User: The target is a winged helix-turn-helix transcriptional regulator from Bacteroidota, possibly just one domain of it.

Target sequence: MKSNGRDLDYYLMPWLGKTMKYIDYFMADGLRDHDIDLTKTQMIMLFRLKMADGQPQNNLAYITNRDKASLARLLTTMENKNLVARIPSKEDGRVNLIYITKHGEEMMENAKPILVKLMDEMQAGLSREDIETVTKVLKKIQENIKTEELVALETK

Starting minibinder: PPLTAYEQNLLELSDGVSFGDLLWTFKQYMAYEDVVANGADLSPEIKELYKEILGMTDEELEELIAAH

Structure prediction before any mutation:
């Protein structure tokens, strides 16, 4: 460790962690204030299905990094809100295929401009140069710590 | 049997879906939409960016473009 009292602010990661905590509160408040009746997990599921609809339920557990029971509860809640539909596979009736509904698409489309608005608010006052520099730094940090497990989670 | 410290740390990560996860997924979706809508007009630079964001190979991206 090369730090001393003068170098306490040398390390970037504590600032990043603190920033992420603020983002969590800001996003939660922002979605509530705009009457978005979707949790972050429900929105992730809808975006995933819009990119690849009709996926097996077990595949969704894998790509969302949730255990089967947790995913089943999520899907039941989303079904009750008419956001998704579960259809038994013709190839194996024990396998459910998950589809986004028309209502799920409408809810997602309503949320999209709010997500953009909230991201714009977080970046207010930043120059294009600021954004490019920070992006480059964050990518370098990712490269320094990347493992096969982390890459697998991202590319699913 | 009690969890190791390693297992406990990983469990806390796996239970936590952050808004960072949502924003990254949304970025992927925006790239996906642009490929579907404008794939034929994407510059090589934008295609490389979208491959990184979407986690796709050249072949996978071109298949997505061709399908739309």
């Amino acid at each position: 460790m090369k730090s001393n009292g003068r170098d306490l602010d040398y390390y970037l990661m504590p600032w990043l962690g603190k920033t992420m905590k603020y983002i969590d509160y800001f996003m939660a408040d922002g979605l509530r204030d705009h009457d978005i009746d979707l949790t972050k997990t429900q929105m992730i599921m809808l975006f995933r299905l819009k990119m690849a609809d009709g996926q097996p339920q077990n595949n969704l557990a894998y790509i969302t990094n949730r255990d089967k029971a947790s995913l089943a509860r999520l899907l039941t809640t989303m079904e009750n809100k008419n956001l998704v539909a579960r259809i038994p596979s013709k190839e194996d009736g024990r396998v459910n295929l998950i589809y986004i509904t028309k209502h799920g698409e409408e809810m997602m489309e309503n949320a999209k401009p709010i997500l953009v608005k909230l991201m714009d608010e977080m970046q207010a006052g930043l120059s294009r140069e600021d954004i490019e520099t920070v992006t480059k730094v964050l990518k370098k940090i990712q490269e320094n710590i990347k493992t096969e497990e982390l890459v697998a989670l991202e590319t699913k | 049997p009690p969890l190791t410290a390693y297992e406990q740390n990983l469990l806390e990560l796996s239970d936590g879906v952050s808004f960072g996860d949502l924003l990254w997924t949304f970025k992927q979706y925006m790239a996906y939409e642009d490929v579907v809508a404008n794939g034929a007009d994407l510059s090589p630079e934008i295609k490389e960016l979208y491959k990184e964001i979407l986690g796709m190979t050249d072949e996978e991206l071109e298949e997505l473009i061709a399908a739309h």

All structures and binding effects here are computed predictions, not laboratory measurements.

The first candidate is Phe19Leu/Gly55Ser. In binder helix 2, Phe19 rests against target Asp24, Met27, Ala28, Leu31 and Lys40, with a backbone hydrogen bond to Asp24; loop residue Gly55 grazes target Thr155. Is this a stronger predicted binder than the starting design, our reference?

Expert: No, weaker. Leu19 reaches target Met20 and Ile23 but loses Ala28, Leu31 and the hydrogen bond, while Ser55 has no steady partner. Binder helix 1 gains contacts, but leucine may fill the site less well than a ring.

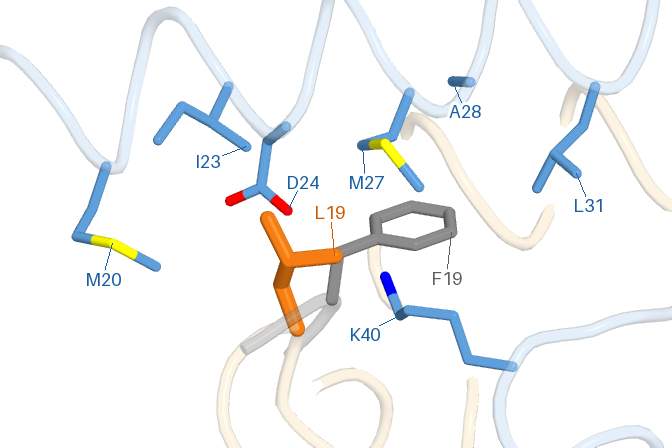
Phe19Leu near target Asp24, Met27, Ala28 and Leu31, with the old side chain gray, the new one orange and target residues blue. In every panel, a dashed line is a polar contact in that particular model; the text counts only contacts that most of the models share.

User: Also in helix 2, Phe26 contacts target Phe47, Lys112, Leu115, Val116 and Met119, and Tyr32 meets target Met51. Is Phe26Met/Tyr32Ala predicted to bind more strongly?

Expert: No, it appears comparable, so the reference stays. Met26 keeps all those partners except Val116, and Ala32 still reaches Met51. Flexible, nonpolar methionine probably substitutes adequately in this greasy patch.

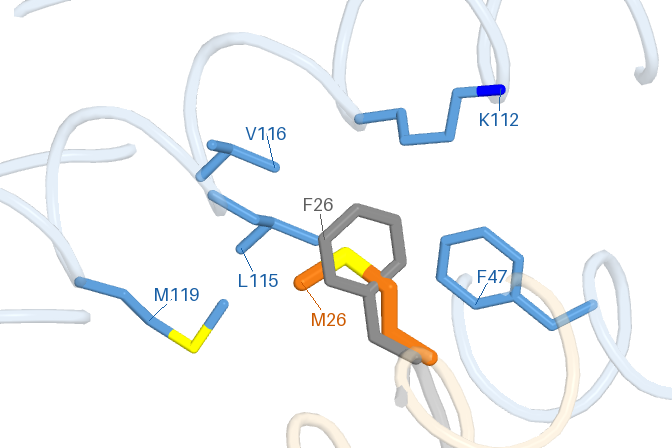
Phe26Met among target Phe47, Leu115, Val116 and Met119.

User: What's Asp21Ser/Thr25Val/Phe26Tyr/Glu52Val likely to do to binding? Asp21 brushes target Ile44, Thr25 leans on it, Phe26 occupies its patch, and Glu52 in helix 3 forms a salt bridge with target Lys139.

Expert: Likely diminish it. Ser21 changes little, Val25 adds target Arg48, and Tyr26 keeps the ring's partners. However, the Lys139 bridge disappears, as does another between binder Glu33 and target Lys112. Those losses, or a hydroxyl in nonpolar surroundings, could be responsible.

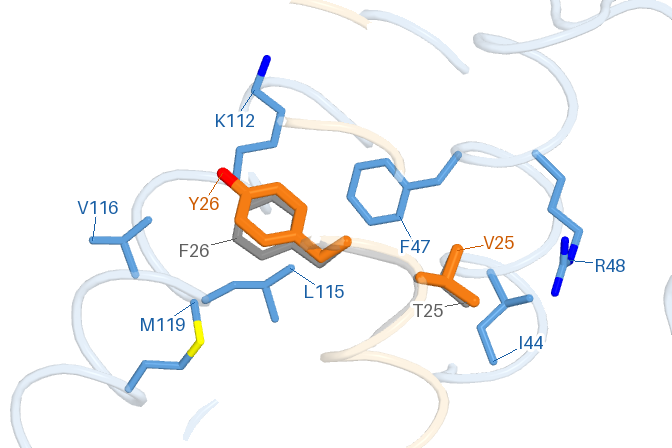
Phe26Tyr and Thr25Val beside target Ile44, Phe47, Arg48 and Leu115.

User: Phe19 sits by target Met27, Gly20 skims target Met20, Tyr29 lies against target Phe47, Lys50, Met51 and Lys112, and Tyr32 touches Met51. Is Phe19Lys/Gly20Ala/Tyr29Asp/Tyr32Thr a stronger predicted binder than the reference?

Expert: No, far weaker, with no reliable pose from which to read contacts. Swapping rings for charged or small polar groups probably removes much of the nonpolar packing, though no single mutation can be blamed.

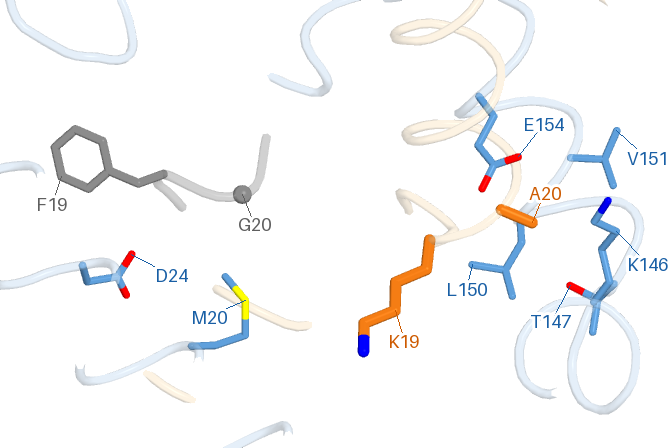
Phe19Lys and Gly20Ala, laid onto the reference pose, near target Met20 and Asp24.

User: Is Ser14Tyr/Phe19Gln predicted to bind more strongly? Loop residue Ser14 only grazes target Asn65, whereas Phe19 stretches from target Asp24 to Leu31 and Lys40.

Expert: No, it appears to bind more weakly. Tyr14 finds no lasting contact, and Gln19 retains only Asp24 and Met27. A polar amide seems a poor replacement for the broad hydrophobic ring.

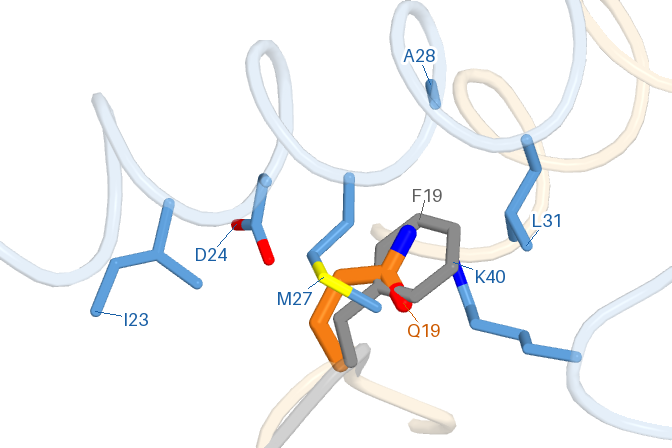
Phe19Gln beside target Asp24, Met27, Ala28 and Leu31.

User: What's Ser14Leu/Asp21Tyr/Leu22Met/Glu52Arg likely to do to binding? Ser14 and Asp21 lightly touch target Asn65 and Ile44 respectively, Leu22 nestles among target Lys40, Met43, Ile44 and Phe47, and Glu52 pairs with target Lys139.

Expert: Likely diminish it, despite new contacts. Leu14 settles against Asn65, Tyr21 rests on Ile44 and hydrogen-bonds to target Arg48, and Met22 trades Phe47 for target Leu115. Arg52 loses the salt bridge, and reversing the charge near a lysine may outweigh the gains.

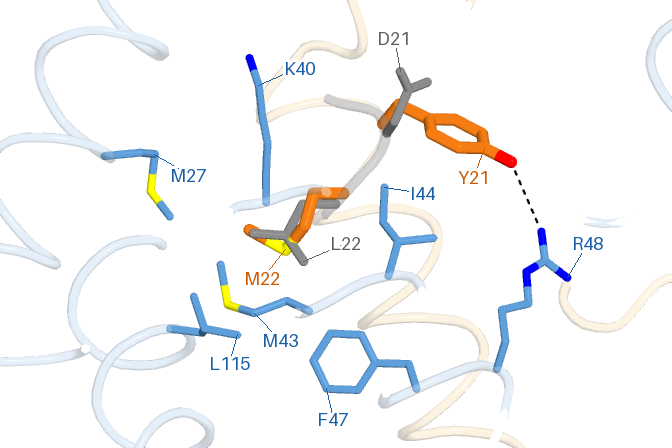
Leu22Met and Asp21Tyr with target Met43, Ile44, Phe47 and Arg48.

User: Leu23 touches target Met119, which Phe26 also contacts. Is Leu23Tyr/Phe26Ile a stronger predicted binder than the reference?

Expert: No, weaker. Tyr23 adds target Met27, Leu115 and Met122, and hydrogen-bonds to the Leu115 backbone. Ile26 keeps only target Phe47 and Leu115, and the bridges from binder Glu33 and Glu52 vanish. The bulkier tyrosine or the branched isoleucine may shift how the helix sits.

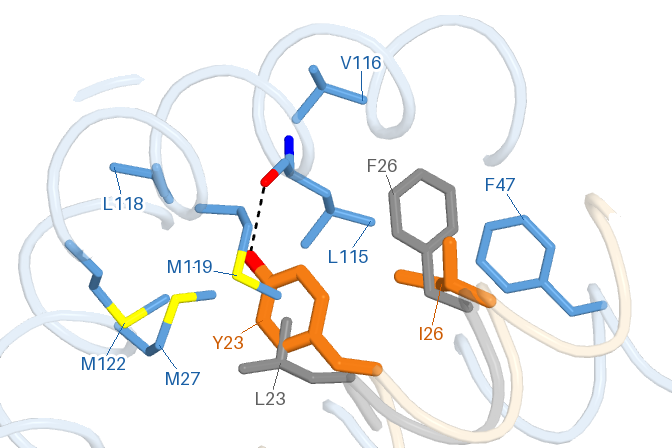
Leu23Tyr and Phe26Ile among target Phe47, Leu115, Met119 and Met122.

User: Val17, in the loop before helix 2, touches target Lys40 and makes a backbone hydrogen bond to it; Phe26 spans target Phe47 to Met119. Is Val17Pro/Phe26Leu predicted to bind more strongly?

Expert: Yes, it appears to, and it becomes the reference. Pro17 keeps the hydrogen bond and now lies against target Thr41 and Ile44. Leu26 gives up target Val116 and Met119, while binder Leu22 gains target Leu115 and binder Thr25 gains Phe47. Proline may stiffen the loop in a useful shape, though its effect isn't isolated.

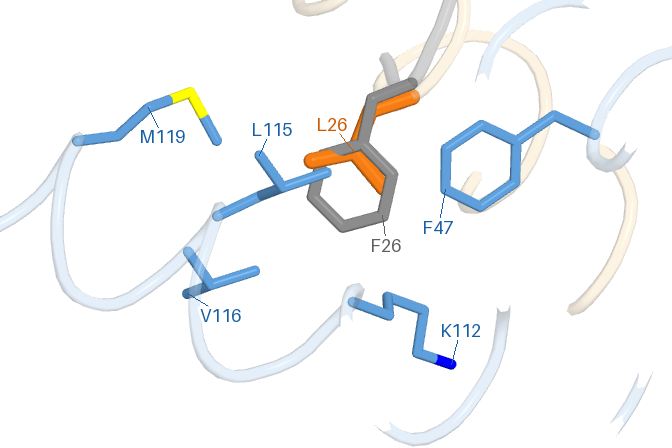
Phe26Leu beside target Phe47, Leu115, Val116 and Met119.

User: What's Ser18Val/Leu22Glu likely to do to binding? Loop residue Ser18 brushes target Lys40, and Leu22 is surrounded by target Lys40, Met43, Ile44, Phe47 and Leu115.

Expert: Likely diminish it sharply; no dependable pose emerges. Burying a carboxylate among mostly hydrophobic side chains is costly, making Glu22 the likelier cause, although Val18 may contribute.

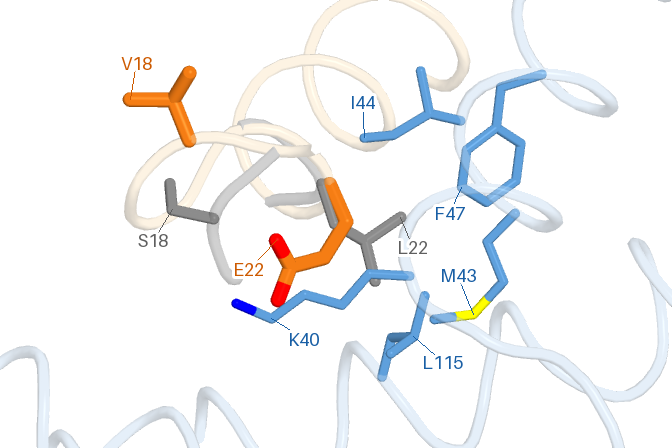
Leu22Glu and Ser18Val near target Lys40, Met43, Ile44 and Phe47.

User: In helix 1, Ala5 touches target Asp37 and Leu38, while Asn9 meets target Thr39 and hydrogen-bonds to the target's Lys40 backbone. Is Ala5Ile/Asn9Gln a stronger predicted binder than the reference?

Expert: No, equivalent, so neither mutation is kept. Ile5 exchanges Leu38 for Thr39, and Gln9 preserves asparagine's contacts while also bonding to the Leu38 backbone. Either amide seems able to engage this stretch of target backbone.

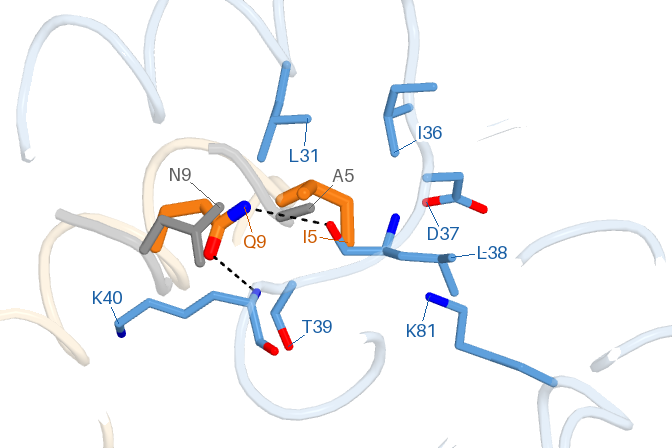
Asn9Gln and Ala5Ile along target Asp37, Leu38, Thr39 and Lys40.

User: Glu12 in helix 1 forms a salt bridge with target Lys40 and a hydrogen bond with target Thr41; Ser18 skims Lys40. Is Glu12Asp/Ser18Thr predicted to bind more strongly?

Expert: No, it appears to bind more weakly. Thr18 behaves like serine, but Asp12 holds no steady contact, and binder Ala5 and Tyr6 lose packing too. Aspartate has the same charge but is probably too short.

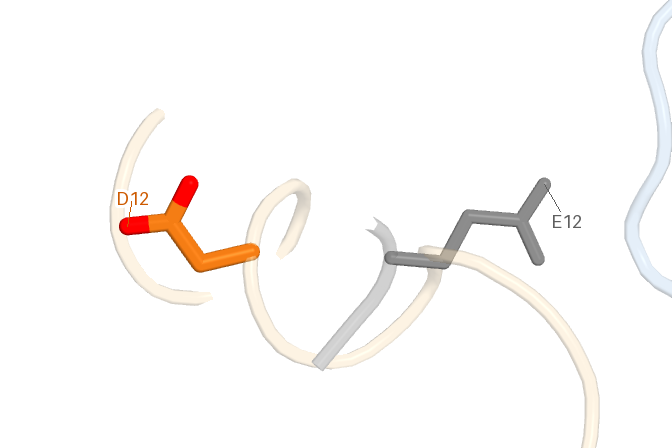
Glu12Asp, with the earlier binder laid onto the new pose and no target residue close enough to draw.

User: What's Ser14Gly/Leu26Phe likely to do to binding? Ser14 now has no consistent partner, and Leu26 contacts target Phe47, Lys112 and Leu115.

Expert: Likely enhance it, making this the new reference. The restored Phe26 regains target Val116 and Met119, although a few neighboring contacts lapse. Gly14 makes no steady contact but might ease the loop's turn. Fuller packing by the ring is plausible, and would suggest that the earlier gain came from Pro17.

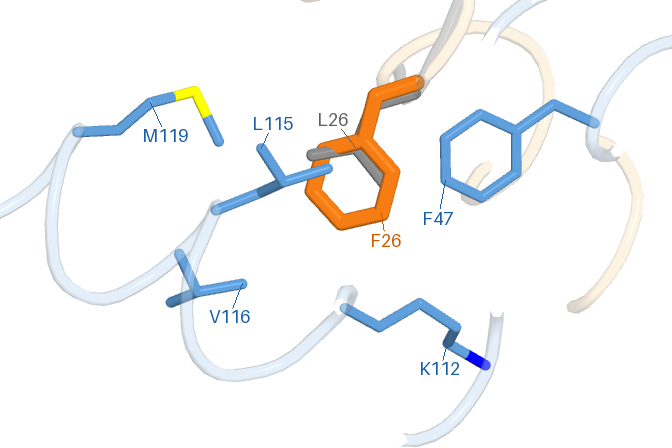
Leu26Phe among target Phe47, Leu115, Val116 and Met119.

User: Ala5 touches target Asp37. Tyr6 lies on target Ala28, Asp29 and Arg32, hydrogen-bonding to the latter two. Is Ala5Thr/Tyr6Phe a stronger predicted binder than the reference?

Expert: No, weaker. Neither new residue keeps a stable contact, and binder Gln8 and Asn9 let go of target Thr39. Phenylalanine lacks tyrosine's hydroxyl, which may help fasten helix 1, though Thr5 could also interfere.

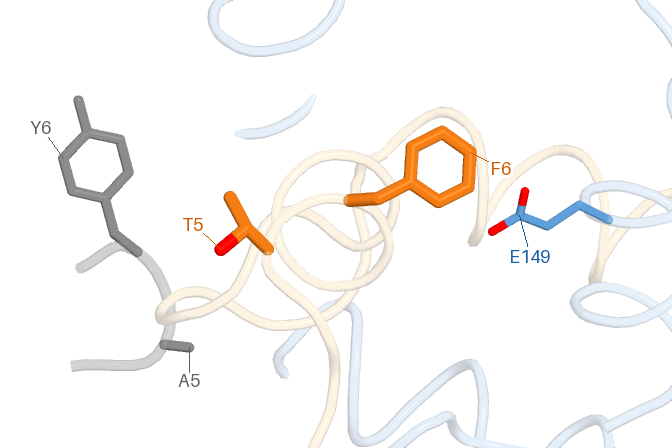
Tyr6Phe and Ala5Thr, with the earlier binder laid onto the new pose and target Glu149 drawn.

User: Is Thr25Ala/His68Arg predicted to bind more strongly? Thr25 meets target Ile44 and Phe47, and the terminal His68 has no regular partner.

Expert: No, it appears comparable, and the reference is unchanged. Ala25 retains only Ile44, Arg68 stays unengaged, and binder Gln28 and Tyr29 lose target Met51. These particular contacts seem to matter little.

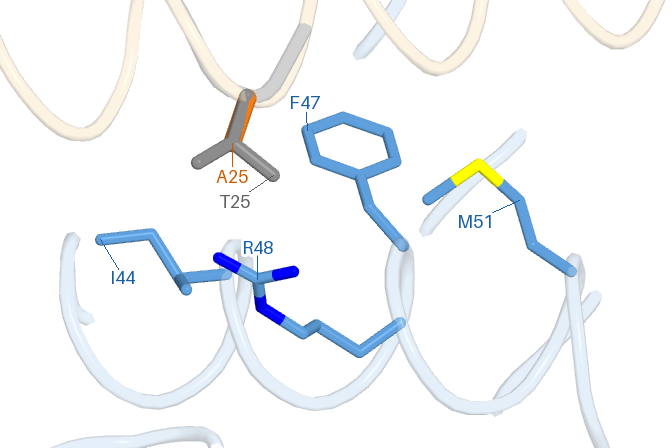
Thr25Ala beside target Ile44, Phe47, Arg48 and Met51.

User: What's Glu12Asp/Phe26Arg likely to do to binding? Glu12 now bridges to target Lys40 and Arg66 and bonds to target Thr41, while Phe26 fills the patch around target Leu115.

Expert: Likely diminish it. Asp12 only grazes Lys40 and Thr41, again suggesting insufficient reach. Arg26 loses target Lys112 and Val116, and binder Glu33 loses its Lys112 bridge. A positive charge probably sits poorly in a hydrophobic patch bordered by lysine.

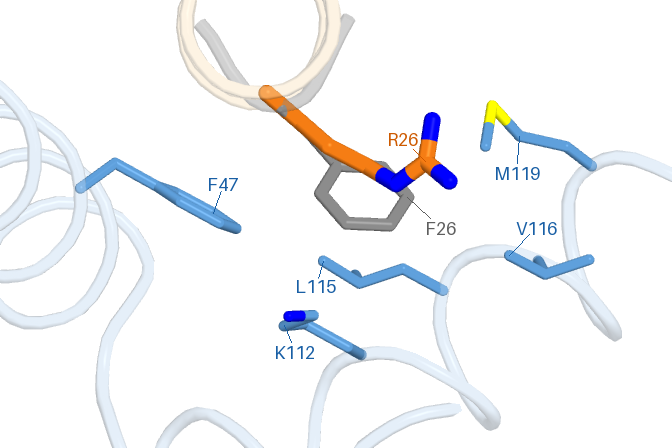
Phe26Arg among target Phe47, Lys112, Leu115 and Met119.

User: Leu23 contacts target Met119, and Tyr29 rests on target Phe47, Lys50, Met51, Met108 and Lys112. Is Leu23Tyr/Tyr29Phe a stronger predicted binder than the reference?

Expert: No, weaker. Phe29 keeps the same partners, and Tyr23 again adds packing and a bond to the target's Leu115 backbone, while binder Phe19 loses target Ala28. The contacts don't clearly explain this, but both Tyr23 candidates fall behind, which hints at crowding.

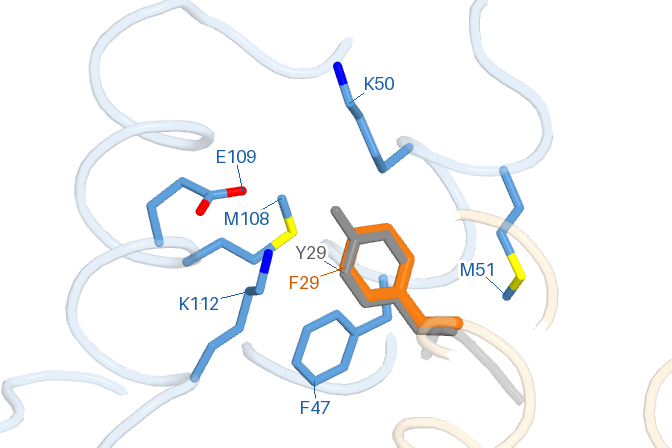
Tyr29Phe against target Phe47, Lys50, Met51 and Met108.

User: Is Phe19Arg/Phe26Ile/Gln28Met/Tyr29Asn predicted to bind more strongly? Phe19 covers target Met27 and Leu31, Phe26 and Tyr29 share target Phe47, and Gln28 touches target Met51.

Expert: No, it appears to bind far more weakly, and its placement is too uncertain to assign contacts. Removing these rings together probably strips helix 2 of its main hydrophobic grip.

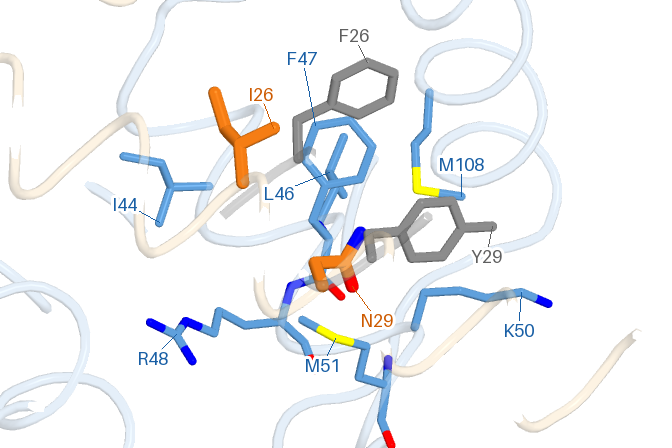
Tyr29Asn and Phe26Ile, laid onto the reference pose, near target Phe47, Lys50 and Met51.

User: What's Phe19His/Gly20Ala/Phe26Ala/Glu33Asp likely to do to binding? The phenylalanines occupy their usual sites, Gly20 brushes target Met20, and Glu33 pairs with target Lys112 near the like-charged target Glu109.

Expert: Likely diminish it. His19 hydrogen-bonds to target Asp24 but loses Ala28 and Leu31, and Ala20 settles on Met20. Ala26 reaches only target Phe47, and Asp33 just skims Lys112. The new interactions apparently cannot repay the lost packing and salt bridge.

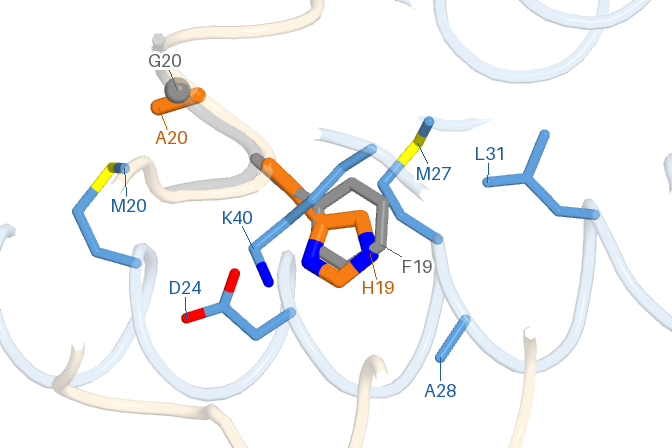
Phe19His and Gly20Ala beside target Met20, Asp24, Met27 and Leu31.

User: In helix 2, Met30 grazes target Met119, Tyr32 touches target Met51, and Val35 and Asp41 have no steady partners. Is Met30Arg/Tyr32Trp/Val35Ile/Asp41Lys a stronger predicted binder than the reference?

Expert: Yes, stronger, and it becomes the reference. Trp32 covers target Lys50 as well as Met51, which binder Gln28 releases. Arg30 lightly touches target Val116 and Met119, while Ile35 and Lys41 remain unengaged. The broader tryptophan ring may help, but the credit cannot be separated from the other mutations.

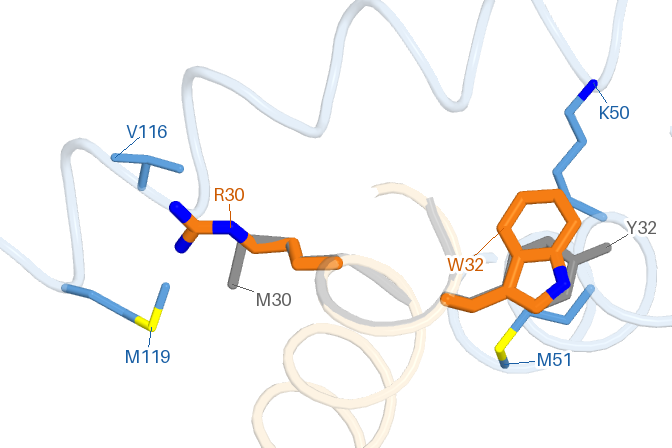
Tyr32Trp and Met30Arg near target Lys50, Met51, Val116 and Met119.

User: Which design is best overall, and what does this target want?

Expert: That last candidate, carrying Ser14Gly/Val17Pro/Met30Arg/Tyr32Trp/Val35Ile/Asp41Lys. It is predicted to bind far better than the start, with a confidently modelled interface.

Final sequence: PPLTAYEQNLLELGDGPSFGDLLWTFKQYRAWEDIVANGAKLSPEIKELYKEILGMTDEELEELIAAH

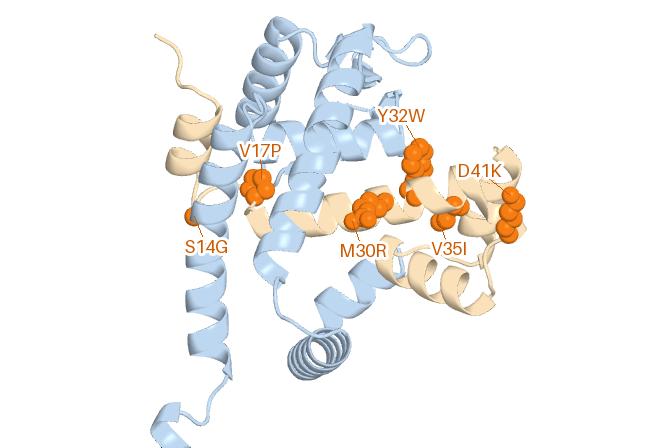
The final complex, with the target pale blue, the binder pale orange and side chains that differ from the start as orange spheres.

The predictions favor a hydrophobic face on binder helix 2. Phe19 covers target Met27, Ala28 and Leu31; Leu22 fits among target Met43, Ile44 and Phe47; and Leu23 meets target Met119. Position 26 suits a sizeable nonpolar side chain against target Phe47 and Leu115, apparently phenylalanine, with methionine and leucine tolerated. Tyr29 and Trp32 lay rings over target Lys50 and Met51, although position 32 seems forgiving.

Around that core, the favored design has Pro17 and Gly14 in its loop. It uses Tyr6 to bond with target Asp29 and Arg32, an amide at 9 for the target backbone, and glutamates at 12, 33 and 52 to reach target Lys40, Lys112 and Lys139.

Since the mutations come in combinations, individual effects remain inferences. Still, the predictions argue against charged or small polar residues at binder positions 19, 22, 26 and 29, tyrosine at 23, and shortening Glu12 or removing the other salt bridges.